Stepwise edits to a nanobody against a PucR family transcriptional regulator

The target is a PucR family transcriptional regulator from Antrihabitans stalactiti, possibly a single domain of it: MASADDEGMRALVARELAGIDGLDANSQRLRETLHAYIRNLNSPDAAARSLGVHKNTVRYRIQRIEELLGHDIASRRVQLEVALECVAVYGPAVL

The starting nanobody, numbered sequentially along its chain, is: QVQLQESGGGLVQPGGSLRLSCAASGRTDNAVLLSWFRQAPGKEREFVAVANWALNFIFYADSVQGRFTVSRDDAKNTVYLQMNSLKPEDTAVYYCAITLRTSGGLREKYWGQGTQVTVSS

A model of the two together, with the target as the first chain:
């Protein structure tokens, strides 16, 4: 069923993305927004352009993400980015 | 657009050490992740370590934490895996992988051919 790659990376993903690691559409949307935000140097405007949504939508989602994670994004930016890249490369199997 | 060549594997006794190298040829300007995996006979490929390209953060599988260390030499465009306190269960073919971000935002993962590590008395 799941490969051994999944089990090892699942630990990283579970640690960093707890609260937004669900398989539901809303969790996926939050992760996509977070990823765009981090890649665009924490700019809601640039992330919004990348995602095709209004910047206020990004601001709302980022606030929601920080509530769910229990910390600000800046304090774990690199770890979050690595976890999000793992999800992007290996797909939902690591969630 | 990048080719990876692993080396440094071999036969070693339990408790020994090896340093694996993964030389990259080609451009790595757009690399985002580097990782090590391994595959033992009859098993699926298993995660060993993953890091961002700058090595600001490295995450290790529990089974190797504290024993294995990832590093990189920018001048030689080479990634290393230092393996200490080796155990028989570390016996596997070890693969390095580099993930590049392509134009358009897609990811491409490139694998080396693997290098055999055998830990036995």
């Amino acid at each position: 069923m799941a490969s051994a790659d999944d089990e090892g990376m699942r630990a990283l993903v579970a640690r960093e993305l707890a609260g937004i690691d669900g398989l539901d559409a809303n969790s996926q949307r939050l992760r996509e927004t977070l990823h765009a935000y981090i890649r665009n140097l924490n700019s809601p405007d640039a992330a919004a352009r990348s995602l095709g949504v209004h910047k206020n939508t990004v601001r709302y989602r980022i606030q929601r993400i920080e509530e769910l994670l229990g910390h600000d994004i800046a304090s774990r930016r690199v770890q979050l980015e690595v976890a999000l890249e793992c999800v992007a490369v290996y797909g939902p199997a690591v969630l | 657009q990048v080719q990876l060549q692993e080396s440094g594997g071999g036969l070693v006794q339990p408790g020994g050490s090896l340093r694996l190298s993964c030389a990259a040829s080609g451009r790595t300007d757009n690399a985002v992740l580097l990782s090590w995996f391994r595959q033992a006979p009859g098993k699926e490929r298993e995660f060993v370590a993953v890091a961002n390209w700058a090595l600001n953060f490295i995450f290790y599988a529990d089974s190797v934490q504290g024993r294995f260390t990832v590093s990189r030499d920018d001048a030689k465009n080479t990634v290393y895996l230092q393996m200490n306190s080796l155990k028989p269960e570390d016996t596997a073919v070890y693969y390095c992988a580099i993930t590049l971000r392509t134009s358009g935002g897609l990811r491409e993962k490139y694998w080396g051919q693997g290098t055999q590590v055998t830990v036995s008395s």

All structures and binding outcomes here come from computed predictions of the interface, not from measurement.

The first step combines T99V, L100V and K109P in the binder's CDR3. Thr99 rests against target Val89, Leu100 has no consistent partner, and Lys109 lies on target Tyr90 and hydrogen-bonds to it. Computed binding goes down sharply, and the starting design remains the current lead. The variant has no reliable pose. Proline may distort the loop while giving up the Tyr90 contact, but the edits cannot be judged separately.

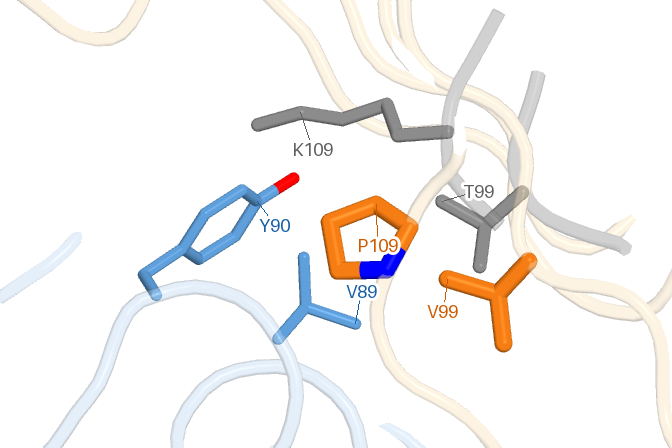
K109P and T99V beside target Val89 and Tyr90, with old side chains in gray, new ones in orange and target residues in blue. Throughout, dashed lines are the polar contacts of just the one model drawn; the text follows the consensus of the predictions, so the two can differ.

Step 2 tests T99I alone, again replacing the threonine that touches target Val89. The calculation strongly disfavors it and cannot place the binder with confidence. Isoleucine is a natural partner for valine, so its extra bulk may be the difficulty.

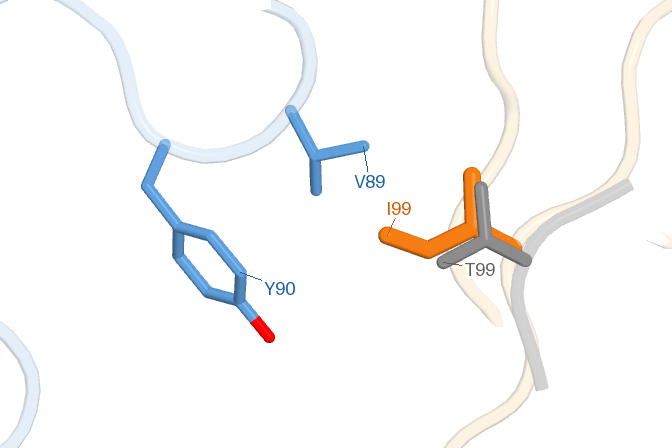
T99I laid onto the earlier pose, near target Val89 and Tyr90.

Step 3 makes V32P, F57G and R107K, one edit in each CDR. Val32 touches target Glu85, and Phe57 sits against Leu12, Gln79 and Val82. Arg107 hydrogen-bonds to target His35, pairs with Glu85 and leans on Val89. The combination is predicted to be severely damaging, and its pose is uncertain. Removing the phenyl ring probably leaves a hydrophobic patch uncovered, although the other edits could also contribute.

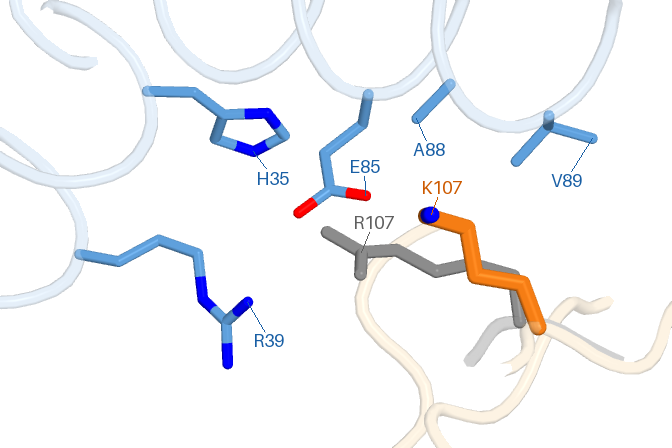
R107K laid onto the earlier pose, among target His35, Arg39, Glu85, Ala88 and Val89.

Step 4 pairs T99V, next to target Val89, with G105D at a CDR3 glycine that has no regular contact. The pair comes out behind in the prediction. Val99 still meets Val89, and Asp105 forms a salt bridge with target Arg39. Elsewhere, binder Leu55 picks up Val78 and Glu81, while Phe37, Asn52 and Asn56 lose Met9, Val82 and Val78, respectively. This rearrangement may outweigh the new charge pair.

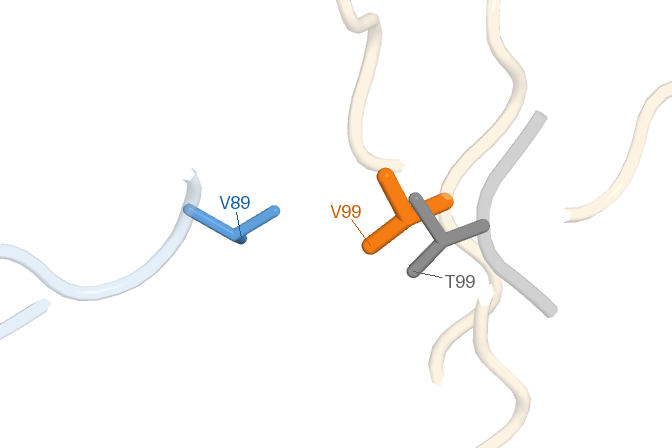
T99V beside target Val89.

In step 5, L33I alters a CDR1 leucine lying against target Glu85 and Cys86. Computed binding falls steeply, and no dependable pose emerges. Since the two residues are isomers, the position seems sensitive to shape, with branching near the backbone perhaps fitting poorly.

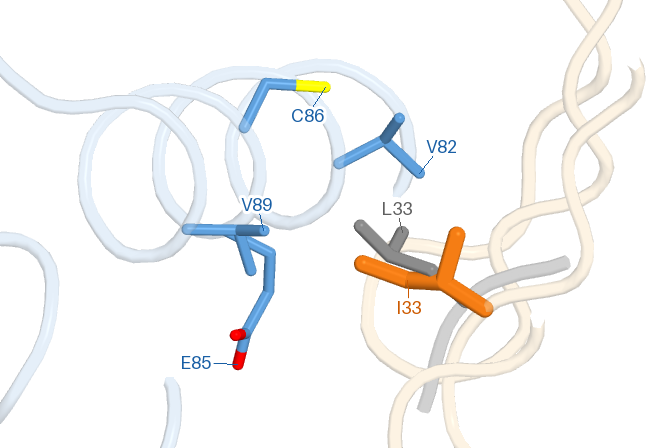
L33I laid onto the earlier pose, near target Val82, Glu85, Cys86 and Val89.

Step 6 brings together S35N, F57H and F59Y. Ser35 only grazes target Tyr90, while in CDR2 Phe57 covers Leu12, Gln79 and Val82 and Phe59 contacts Leu12 and Arg15. The set is predicted to destabilize the complex greatly, leaving its arrangement unresolved. Both rings become more polar, which may suit the surface around Leu12 poorly, but neither edit is isolated.

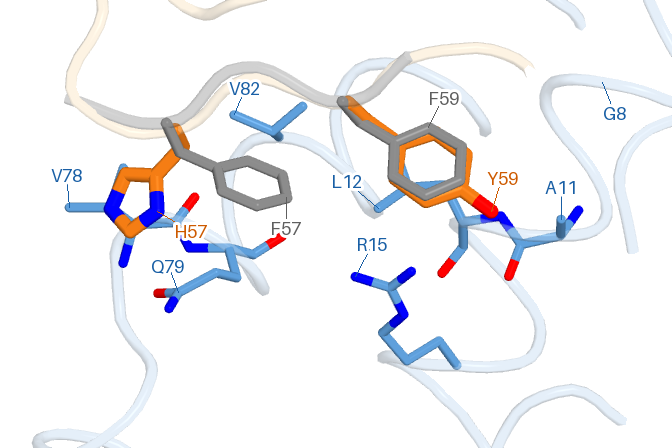
F57H and F59Y laid onto the earlier pose, near target Leu12, Arg15, Gln79 and Val82.

Step 7 combines D29S in CDR1 with G105D, at positions that both lack a lasting target contact. Computed binding goes up, and this variant becomes the current lead. Ser29 stays clear of the target, Asp105 again forms a salt bridge with Arg39, and binder Lys109 loses its hydrogen bond to Tyr90. An acid plausibly helps here because binder Arg101 also lies close to the positive Arg39. However, the same bridge formed in step 4, so D29S may share the credit.

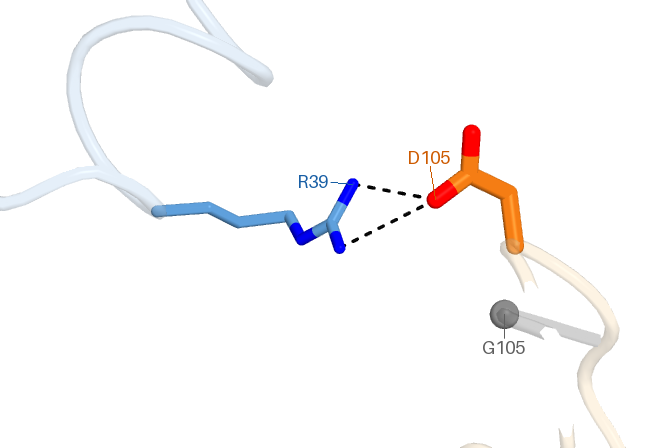
G105D beside target Arg39.

Step 8 introduces L33Q, N52D and F59L. Leu33 contacts target Glu85 and Cys86, Asn52 touches Val82, and Phe59 now spans Ala11, Leu12 and Arg15. The variant comes out far behind in the prediction, without a trustworthy pose. Possible causes include lost hydrophobic packing and an added negative charge near target Glu81 and Glu85.

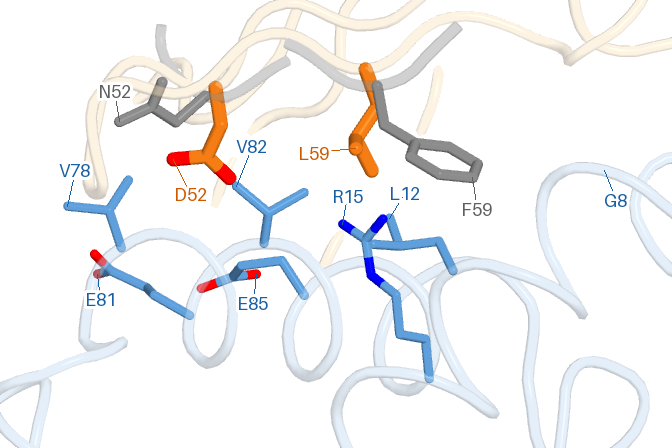
F59L and N52D laid onto the earlier pose, near target Leu12, Arg15, Glu81, Val82 and Glu85.

In step 9, N52H and F59V change the same CDR2 partners of target Val82 and of Ala11, Leu12 and Arg15, while G104D replaces a CDR3 glycine with no steady partner. The calculation heavily disfavors the trio and gives no settled binding mode. Valine may be too short to stand in for the ring, though the other edits cloud that inference.

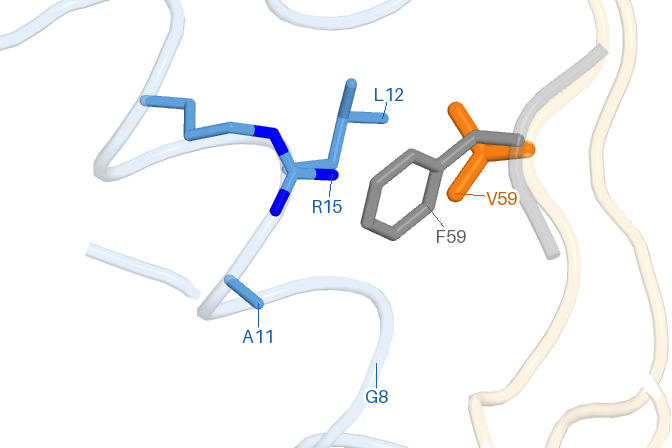
F59V near target Gly8, Ala11, Leu12 and Arg15.

Step 10 returns to the leucine against target Glu85 and Cys86 with L33Y. The edit is predicted to be highly damaging, and the binder's placement becomes unreliable. Taken with L33I, this suggests a snug site that suits leucine's particular size and shape.

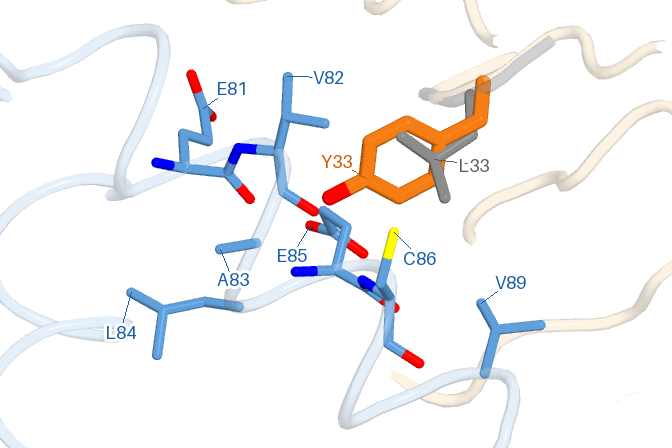
L33Y laid onto the earlier pose, against the target stretch from Glu81 to Val89.

Step 11 makes K109L, where the lysine now rests on target Val89 and Tyr90 without a hydrogen bond. This is predicted to stabilize the complex, and the edit joins D29S and G105D in the current lead. Leu109 keeps both partners, although binder Phe59 loses touch with Ala11. Leucine probably supplies the nonpolar contact of the lysine stem without bringing a charge to a hydrophobic patch.

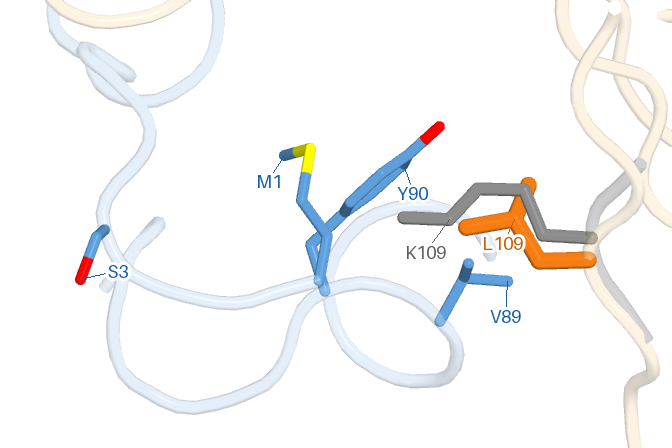
K109L with target Val89 and Tyr90, and Met1 and Ser3 nearby.

Step 12, L106G, removes a CDR3 side chain that makes no sustained contact with the target. The edit is predicted to be tolerated, with essentially no change, and is not carried forward. Gly106 likewise has no partner, consistent with a position outside the interface.

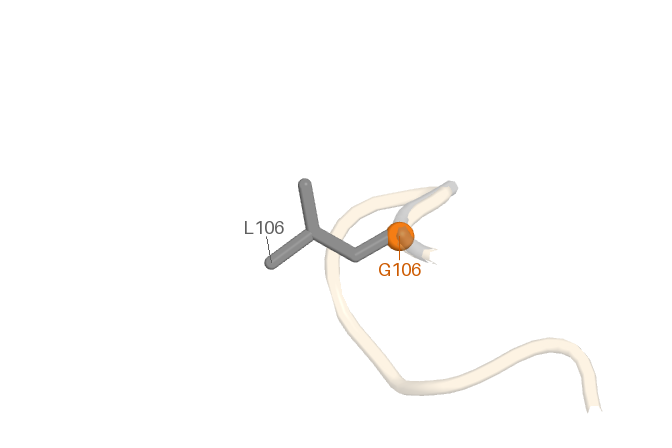
L106G, with no target residue close enough to be drawn.

In step 13, F57V shrinks the side chain covering target Leu12, Gln79 and Val82. Computed binding goes down, so Phe57 stays. Val57 keeps Gln79 and Val82 and gains Val78, but no longer reaches Leu12. Binder Phe59 trades Arg15 for Glu16, Gln79 and Val82, while Leu33 loses Val82 and Asn56 loses Val78. The neighboring ring seems to shift toward the vacancy without fully compensating.

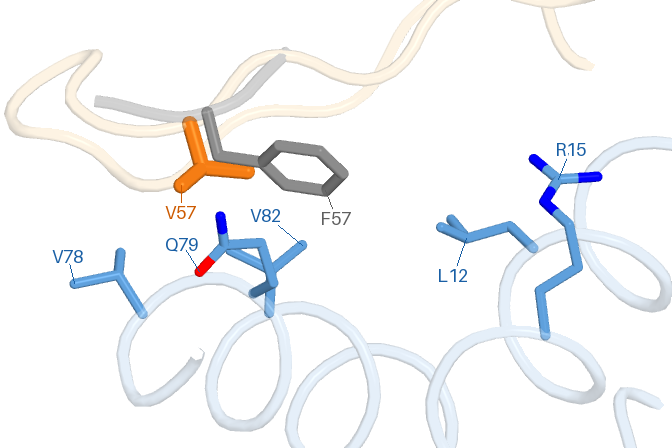
F57V among target Leu12, Arg15, Val78, Gln79 and Val82.

Step 14 couples F57M, at that same site, with L109V at the leucine on target Val89 and Tyr90. The prediction puts this pair far behind the current lead. Met57 contacts Val78, Gln79 and Val82 but misses Leu12, and Val109 merely brushes Val89. Binder Phe59 gains Val82, and Val32 loses Glu85. Poorer coverage of both hydrophobic patches may explain the size of the drop.

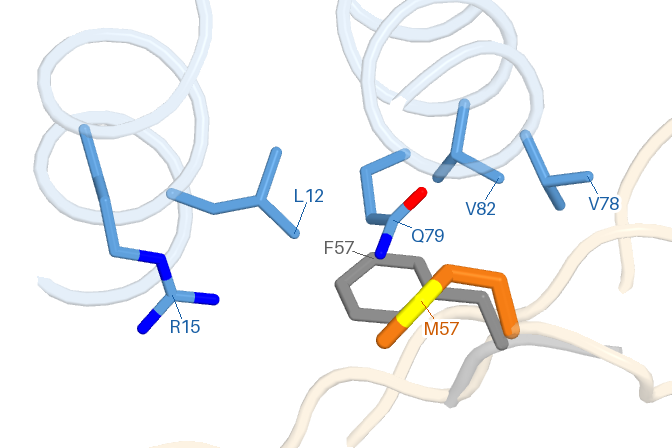
F57M among target Leu12, Arg15, Val78, Gln79 and Val82.

Step 15 makes D105Y and R107Y. Asp105 pairs with target Arg39, while Arg107 bonds to His35 and Glu85, touches Val89 and sits near the like-charged Arg39. The calculation disfavors the double edit. Tyr105 lies against Ala36, Arg39 and Ser50, hydrogen-bonding to the serine, and Tyr107 rests on His35, Ala88 and Val89. Contacts also shift in CDR1 and CDR2, where Asn52 gains a hydrogen bond to Glu85. The new packing may not repay the loss of the salt bridges.

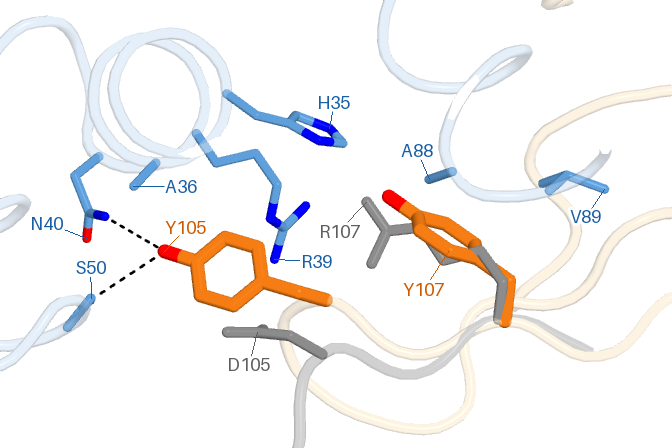
R107Y and D105Y near target His35, Ala36, Arg39, Ser50, Ala88 and Val89.

Step 16 combines T99V, L106G and R107Y. Thr99 touches target Val89, Leu106 has no partner, and Arg107 engages His35, Glu85 and Val89 close to Arg39. The combination is predicted to be advantageous and becomes the current lead. Val99 keeps Val89, and Gly106 remains out of contact. Tyr107 hydrogen-bonds to His35 and Arg39 and nestles against His35, Glu85, Ala88 and Val89. Asp105 gains a backbone hydrogen bond with Arg39, while Leu33 and Val50 lose Cys86 and Asn52 loses Val82. Replacing a repulsion with a hydrogen bond plausibly helps, but no edit can be credited alone: Val99 and Tyr107 each appear earlier in disfavored combinations.

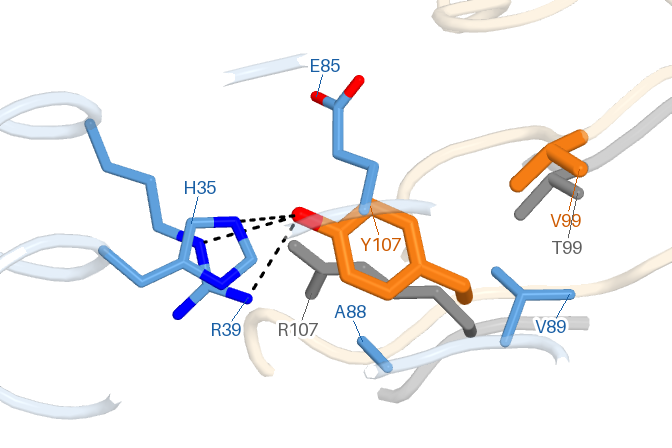
R107Y and T99V near target His35, Arg39, Glu85, Ala88 and Val89.

The best design overall carries D29S, T99V, G105D, L106G, R107Y and K109L, and has a confidently modelled interface with computed binding far above that of the start: QVQLQESGGGLVQPGGSLRLSCAASGRTSNAVLLSWFRQAPGKEREFVAVANWALNFIFYADSVQGRFTVSRDDAKNTVYLQMNSLKPEDTAVYYCAIVLRTSGDGYELYWGQGTQVTVSS

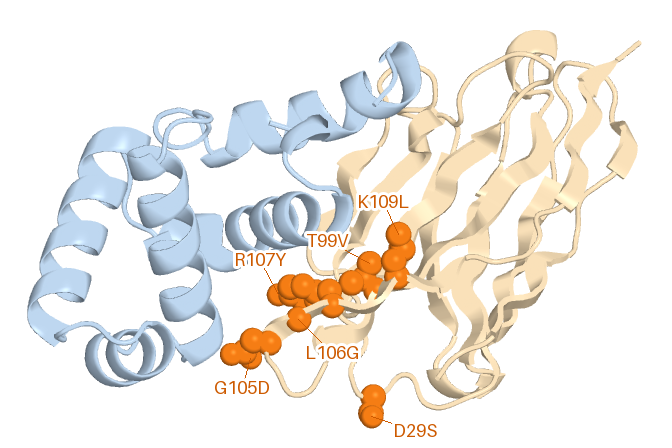
The whole final complex, with the target in pale blue, the binder in pale orange and side chains that differ from the start as orange spheres.

On this helical target surface, the predictions favor hydrophobic coverage with polar partners around His35 and Arg39. They favor keeping binder Phe57 and Phe59 over target Leu12 and its neighbors, and Leu33 against Val82 and Glu85, with framework Phe37 and Phe47 resting on Tyr90 and on Gly8 and Met9. The target's Val89 and Tyr90 patch suits leucine at binder position 109 and a compact threonine or valine at 99. Near target Arg39, the favored combination is Asp105 with Tyr107, whereas the side chain at 106 appears dispensable. The predictions argue against isoleucine at 99, isoleucine or tyrosine at 33, and valine at 57. Less certainly, because these edits come only in combinations, they also discourage other replacements of either CDR2 phenylalanine, tyrosine at 105, and proline or valine at 109.